Design review: an antibody Fv against a peptidase C39-like domain-containing protein

Target sequence: MWHKFNPNPRGSSVGDCAVRAVAAATGQSWEQAYIGLAMMGYALGDMPSANRTWGAYLQKRGFKRRLVEADCSTCYTVEDFAREYPRGIYVLGCSGHVLAVVNGEWIDSWDSGAECPIYYWYKED

Starting Fv: VH: QVQLVQSGAEVKKPGASVKVSCKASGYTDTFRFMHWVRQAPGQGLEWMGRINRYRGNTKYAPRLQDRVTMTRDTSTSTVYMELSSLRSEDTAVYYCARGIGPGVHGAAVWGQGTTVTVSS VL: DVVMTQSPLSLPVTLGQPASISCKSSQSLLYDGFDDNLNWFQQRPGQSPRRLIYKASDRDSGVPDRFSGSGSGTDFTLKISRVEAEDVGVYYCMQTLQAPLTFGQGTRLEIK

In silico complex, binder last:
């Protein structure tokens, strides 16, 4: 089920999907997640939104990464993932987008349930 | 715990078809793909393809795509692999398997194998 | 297709001694700088294959710690620190980066 979420302090529709997903997955405010990603990007010499930057940030916070068992001929969606993973905290990487799935709900500023994840970050209990 | 139980051995003539079944038993498994892998006598493993058990879409190895068809029956938790226009080179043990791709939460599980013998 | 090449193809080993199996891929298996898409399987005589290692180095549940995987990109190694009689069988690497999924030729481990 989609849980509408836009933690941006101005309510803006901007390219902050990495900040939003990190905030949802970690329980941080948008501002805390933004600063964390900015510091990681500065340390790595890359943009805060780069996959290696927000990925490294999640890794530092105890997340592990796994590929989705799929290829381009497969119809596997965010909604399918959420149904199959009804418990836990996940950050899904799609082509050009990233979002959190928390306890079977995808958490995003728009209904991204039809998007196709390529990989996910998860936290072991 | 999931177990994969395959149909019994088959003996076929060249040009015939064979259809092997693979039934998931135990409790409900949440992973979505079933893979088929075969092994000719004394040879290595060859991936044949996979089926999404949930949606039914497939991906086949290019070498076999003209001859292989995979289907599923969600009501019985069973997947099927059919190989047509059989040749002697198709003599092999055919395995179904789950969890042999990326991103697995559970252990990999293989069926017991189904021997298919193609002889004239 | 990604070609997987194992060496050696035959590996006679004395009980209690280490064993090492190499697997090389025709292209890098590292996805997005994070995921090495390489599994190791064991097939004991007369049995179905069993996964030992996933993501190049992660040991599967129930696999003894004498088995270890290492390497990244194109070059991977499976090591057995002390070979036991139950380790007899054929070992396969397999790439999961892209379809068709492909296996190495197999390495037959035997006790001398």
């Amino acid at each position: 089920m989609w849980h509408k979420f836009n933690p941006n302090p101005r309510g803006s529709s901007v390219g902050d999907c990495a900040v939003r997903a990190v905030a949802a997955a970690t329980g941080q405010s948008w501002e805390q997640a933004y600063i964390g990603l900015a510091m990681m990007g500065y340390a790595l010499g890359d943009m805060p939104s780069a996959n290696r930057t927000w990925g490294a940030y999640l890794q530092k916070r105890g997340f592990k990464r796994r590929l989705v068992e799929a290829d381009c001929s497969t119809c596997y969606t965010v909604e399918d993932f959420a149904r199959e993973y009804p418990r836990g905290i996940y950050v899904l990487g799609c082509s050009g987008h990233v979002l959190a799935v928390v306890n079977g709900e995808w958490i995003d500023s728009w209904d991204s349930g039809a998007e196709c994840p390529i990989y996910y970050w998860y936290k072991e209990d | 715990q999931v177990q994969l139980v395959q149909s019994g051995a088959e003996v076929k003539k060249p040009g015939a078809s064979v259809k092997v079944s693979c039934k998931a038993s135990g409790y409900t498994d949440t992973f979505r793909f079933m893979h088929w892998v075969r092994q000719a006598p004394g040879q290595g493993l060859e991936w044949m393809g996979r089926i999404n058990r949930y949606r039914g879409n497939t991906k086949y190895a290019p070498r076999l795509q003209d001859r292989v068809t995979m289907t599923r029956d969600t009501s019985t938790s069973t997947v099927y692999m059919e190989l047509s226009s059989l040749r002697s080179e198709d003599t092999a043990v055919y395995y179904c398997a789950r969890g042999i791709g990326p991103g697995v939460h559970g252990a990999a599980v293989w069926g017991q194998g189904t021997t298919v013998t193609v002889s004239s | 297709d990604v070609v997987m090449t194992q060496s050696p193809l035959s590996l006679p080993v004395t009980l209690g001694q280490p064993a090492s199996i190499s697997c090389k891929s025709s292209q890098s298996l590292l996805y997005d700088g994070f995921d090495d898409n390489l599994n190791w399987f064991q097939q004991r005589p007369g049995q179905s294959p069993r996964r030992l290692i996933y993501k190049a180095s992660d040991r599967d549940s129930g696999v003894p710690d004498r088995f270890s995987g290492s390497g990244s990109g194109t070059d991977f190694t499976l090591k057995i620190s002390r070979v036991e009689a139950e380790d007899v069988g054929v070992y396969y690497c397999m790439q999961t980066l892209q379809a068709p999924l492909t296996f190495g030729q197999g390495t037959r481990l035997e006790i001398k």

The site on this peptidase C39-like protein spans strand residues Lys64 to Leu67 and Ile118 to Tyr122, the loop carrying Glu69 and Asp71, and nearby helices. The heavy chain (HC) initially meets the acidic loop and reaches Tyr85 and Tyr120, while the light chain (LC) covers Arg65 and Leu67.

Binder residues carry HC or LC and are numbered sequentially along each chain; unprefixed residues belong to the target. All structures and binding effects here are computed, not measured in a laboratory. Each mutant is compared with the baseline, the best design so far.

1. The mutant combining HC Asp29→Ser, HC Gly103→Gln and LC Phe34→Trp may well bind more tightly than the starting design, and becomes the baseline. In CDR-L1, LC Trp34 keeps the packing against Gly55, Arg65 and Trp121 and exchanges Arg52 for Ala56 and Gln59. HC Ser29 only grazes Glu84, while HC Gln103 trades glycine's backbone hydrogen bonds to Leu67 and Tyr120 for faint contact. The larger indole may cover the helix better, but no replacement is tested alone.

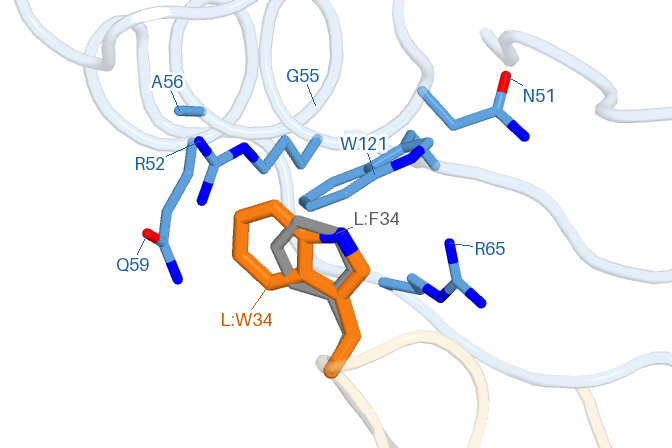
LC Phe34→Trp near Gly55, Gln59, Arg65 and Trp121, with the old side chain gray, the new one orange and target residues blue. Each close-up shows one of several predicted models, with close polar atoms joined by dashes; the description keeps to bonds found in a majority of the models.

2. Introduced together, HC Asn57→Gln and LC Tyr54→Trp are predicted to be neutral for binding, so the baseline stays. In CDR-H2, the longer amide gives up a hydrogen bond to Asp71 and rests against Thr74. The framework tryptophan still lies against Arg66 but lacks tyrosine's hydrogen bond to it. These bonds seem dispensable, or their loss is offset.

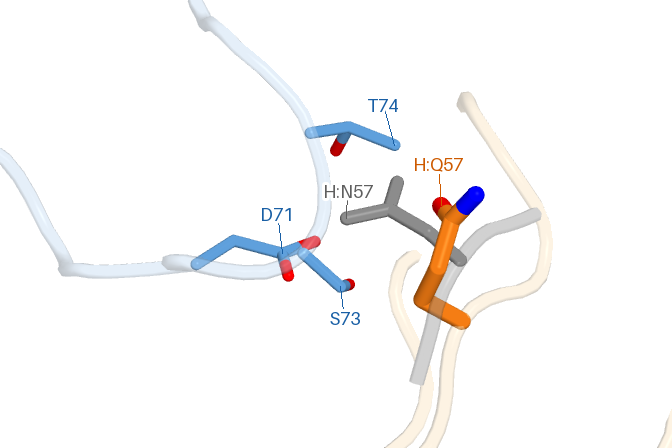
HC Asn57→Gln beside Asp71, Ser73 and Thr74.

3. With HC Arg50→Tyr, HC Gly101→Ala and LC Asn37→Tyr, the modelled interaction loses a great deal of strength, and the mutant is dropped. In the baseline, HC Arg50 hydrogen-bonds to the Ala70 backbone, while HC Gly101 and LC Asn37 brush Glu69 and Leu67 respectively. The mutant cannot be placed reliably on the target, so contacts cannot explain the loss. Removing a positive charge beside the acidic loop is one possible cause.

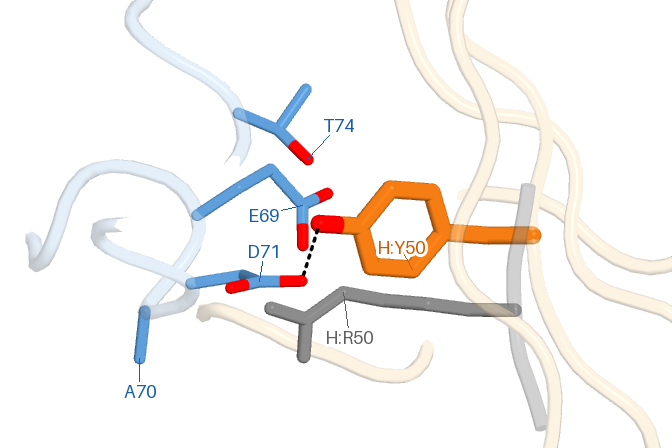
HC Arg50→Tyr near Glu69, Ala70 and Asp71.

4. Taken as a pair, HC Gly101→Ile and HC Val104→Lys appear to favor binding in the prediction, and both CDR-H3 replacements are kept. Isoleucine packs against Glu69, which glycine hardly reaches. Lysine retains valine's Tyr85 contact, adds packing against Tyr90, Tyr120 and Tyr122, and hydrogen-bonds to Tyr90. Its long aliphatic stem and charged tip plausibly suit this tyrosine cluster. Elsewhere, HC Arg32 gains a salt bridge to Asp80.

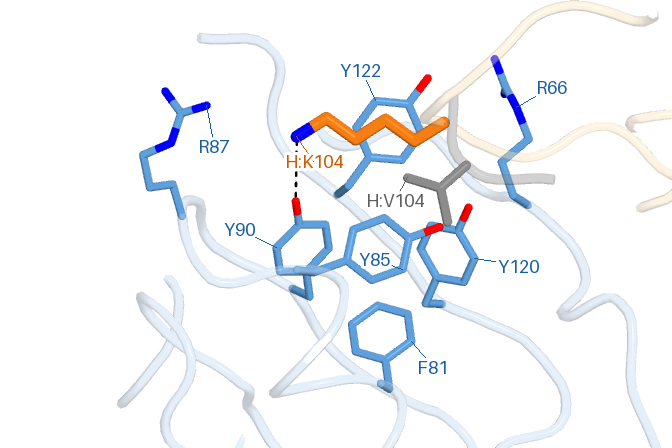
HC Val104→Lys among Tyr85, Tyr90, Tyr120 and Tyr122.

5. The binder bearing HC Arg55→Ile is predicted to perform like the baseline, and is not adopted. This CDR-H2 arginine forms a salt bridge with Asp80 and a hydrogen bond to the Cys75 backbone; isoleucine leans on Thr74 instead. Those polar contacts may bring little net benefit, since forming them means shedding water.

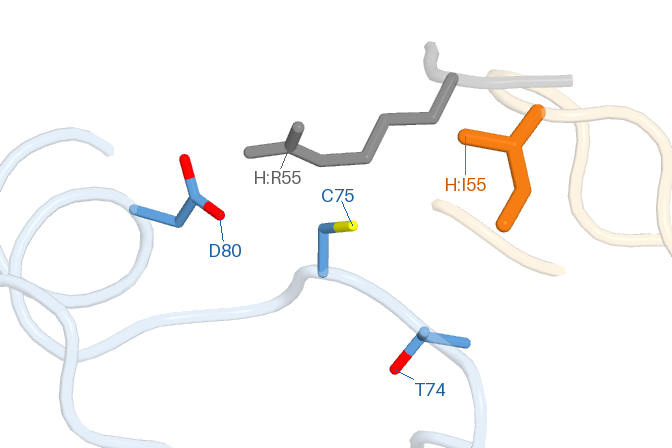
HC Arg55→Ile near Thr74, Cys75 and Asp80.

6. Taken alone, HC Lys104→Gly is expected to loosen binding, so lysine stays. Glycine makes backbone hydrogen bonds to Arg66, Tyr85 and Tyr120, but the tyrosine packing and the bond to Tyr90 disappear, as does the bridge from HC Arg32 to Asp80. This single replacement suggests that backbone bonds cannot substitute for a side chain filling the cluster.

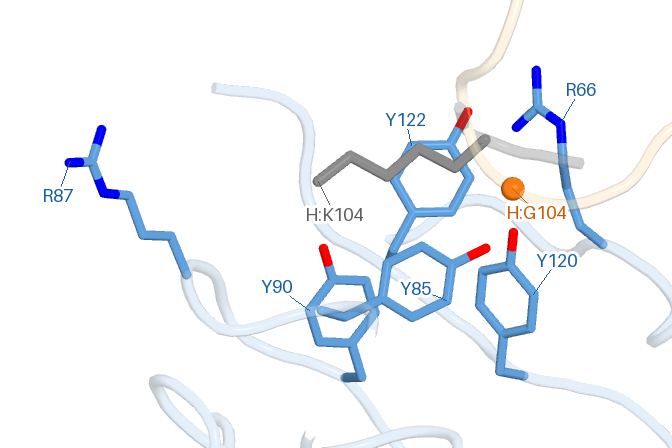
HC Lys104→Gly with Arg66, Tyr85, Tyr90 and Tyr120.

7. Together, HC Arg55→Phe and LC Asn37→Ser are a setback for predicted binding, and neither is kept. Like isoleucine, phenylalanine exchanges the Cys75 and Asp80 contacts for Thr74, and HC Arg32 also loses its Asp80 bridge. LC Ser37 skims Leu67 much as asparagine does. Because isoleucine is tolerated, losing arginine is an unlikely explanation by itself; the bulky ring or the serine could be responsible.

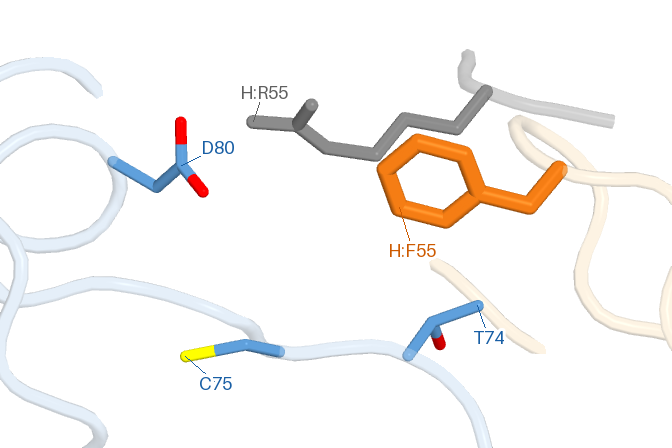
HC Arg55→Phe near Thr74, Cys75 and Asp80.

8. The computed interaction of the LC Lys55→Val mutant gains strength, making it the new baseline. The CDR-L2 lysine hydrogen-bonds to the Arg65 backbone but puts a positive charge close to Arg66. Valine gives up that bond and packs against Arg66, probably relieving repulsion. Across the interface, HC Asn52 and HC Asn57 gain hydrogen bonds to Asp71, while HC Arg32 loses its Asp80 bridge, which therefore seems inessential.

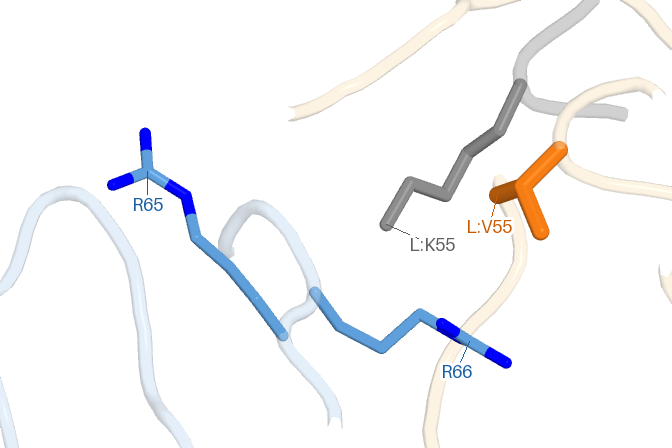
LC Lys55→Val beside Arg65 and Arg66.

9. As a group, HC Phe31→Tyr, HC Arg32→Tyr and HC Pro102→Ser appear to disfavor binding in the model, and are set aside. In CDR-H1, HC Tyr32 hydrogen-bonds to Asp80, Arg83 and Glu84, but lacks arginine's salt bridge to Glu84 and bond to the Glu69 backbone. HC Tyr31 and HC Ser102 make only glancing contacts. HC Asn52 and HC Asn57 also lose their Asp71 bonds, so poorer engagement of the acidic loop may contribute.

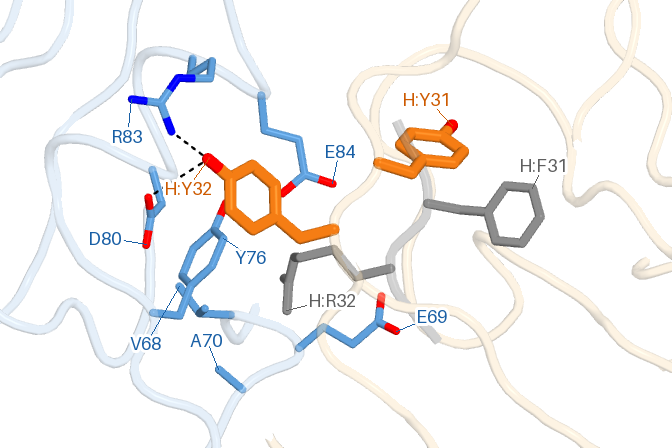
HC Arg32→Tyr and HC Phe31→Tyr near Glu69, Tyr76, Asp80 and Glu84.

10. The binder bearing HC Phe33→Leu, HC Gln103→Glu and LC Val55→Lys is predicted to fall far short of the baseline, which stands. Leucine keeps phenylalanine's Glu69 contact but loses Ala70 and Asp71. HC Gln103, by now hydrogen-bonded to Tyr120 and the Leu67 backbone, gives way to a negative charge near Glu69. LC Lys55 again sits close to Arg66. Repulsion at both spots probably compounds the lost packing.

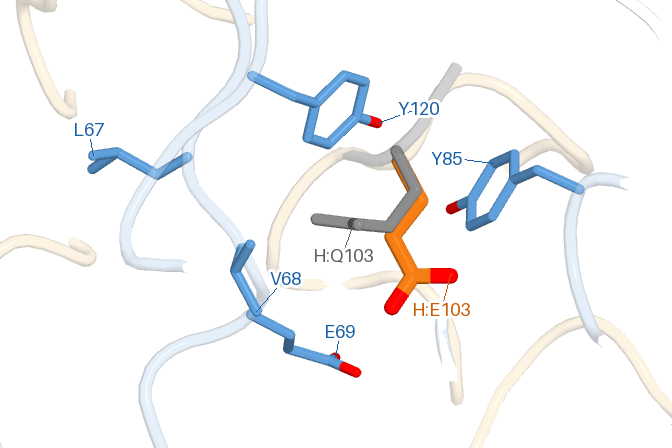
HC Gln103→Glu near Leu67, Glu69 and Tyr120.

11. The mutant with HC Pro102→Ser and LC Leu101→Arg is expected to bind less tightly, and is discarded. In CDR-L3, arginine forms a salt bridge to Asp71 where leucine has no lasting contact. Serine, like proline, only brushes Arg66 and Leu67, yet neighboring HC Gln103 and HC Lys104 lose their hydrogen bonds to Tyr120. Proline's rigidity may help shape CDR-H3.

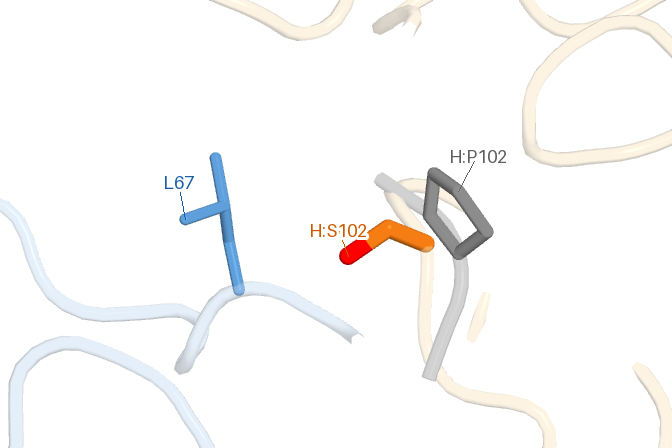
HC Pro102→Ser beside Leu67.

12. Introducing HC Phe31→Tyr with LC Val55→Lys sets predicted binding back, leaving the baseline unchanged. Neither aromatic residue engages the target steadily. Lysine regains its Arg65 backbone bond but brings its charge back beside Arg66, which loses its salt bridge with LC Asp58. This reverses mutant 8, making lysine the likely cause.

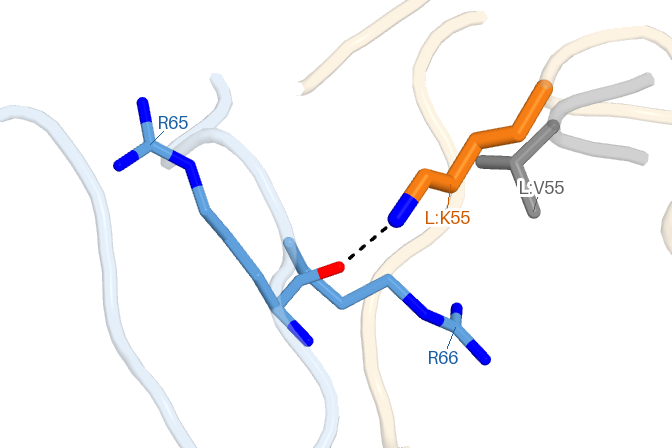
LC Val55→Lys beside Arg65 and Arg66.

13. The modelled interaction of the HC Tyr54→Asp mutant keeps the strength of the baseline, and the replacement is not carried forward. Neither side chain has a persistent target contact here, which probably explains why this CDR-H2 position tolerates such different chemistry.

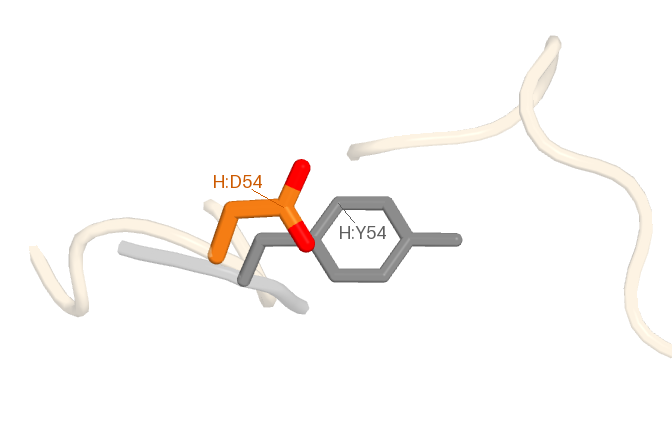
HC Tyr54→Asp, with no target residue near enough to draw.

14. On their own, HC Phe31→Tyr and HC Pro102→Ser appear to weaken computed binding, and the baseline holds. HC Tyr31 makes no steady contact, and HC Ser102 grazes Glu69 instead of Arg66 and Leu67. Nearby, hydrogen bonds from HC Gln103 to Tyr120 and from HC Lys104 to Tyr90 are lost. This again suggests a shaping role for proline, although neither replacement is ever isolated.

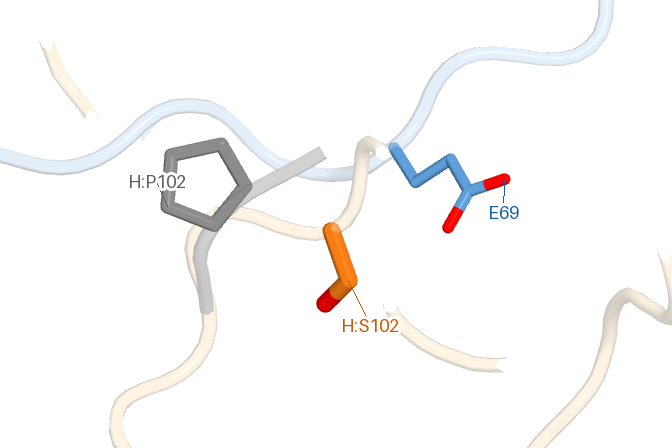
HC Pro102→Ser beside Glu69.

The best design is mutant 8, which carries HC Ser29, HC Ile101, HC Gln103, HC Lys104, LC Trp34 and LC Val55. It is predicted to bind far better than the start, with moderate confidence in the modelled interface.

Final Fv: VH: QVQLVQSGAEVKKPGASVKVSCKASGYTSTFRFMHWVRQAPGQGLEWMGRINRYRGNTKYAPRLQDRVTMTRDTSTSTVYMELSSLRSEDTAVYYCARGIIPQKHGAAVWGQGTTVTVSS VL: DVVMTQSPLSLPVTLGQPASISCKSSQSLLYDGWDDNLNWFQQRPGQSPRRLIYVASDRDSGVPDRFSGSGSGTDFTLKISRVEAEDVGVYYCMQTLQAPLTFGQGTRLEIK

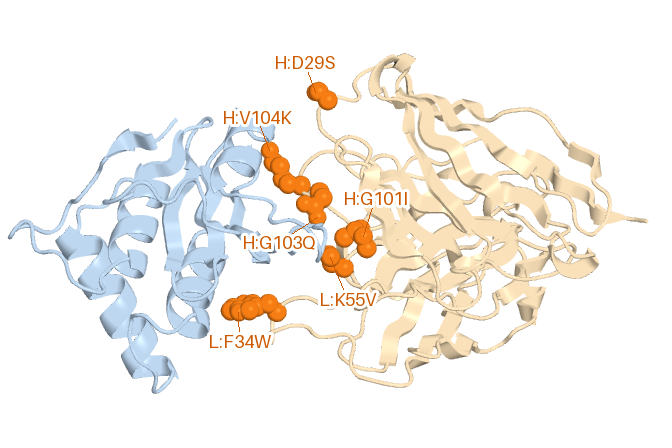
The final complex, with the target pale blue, the binder pale orange and side chains that differ from the start as orange spheres.

The predictions most clearly favor a long side chain such as HC Lys104 in the tyrosine cluster, and a small, uncharged one such as LC Val55 against Arg66. LC Trp34 on the helix, HC Ile101 against Glu69 and neutral, polar HC Gln103 are supported only in combination. In the final model, HC Arg32, HC Phe33, HC His35 and HC Arg50 hold the acidic loop with basic, aromatic and hydrogen-bonding groups, while LC Asp32, LC Asp35 and LC Asp58 pair with the basic stretch from Lys64 to Arg66. The predictions favor preserving this charge pattern, and probably HC Pro102. They disfavor emptying the tyrosine cluster, placing positive charge beside Arg66 and, less certainly, placing negative charge beside Glu69.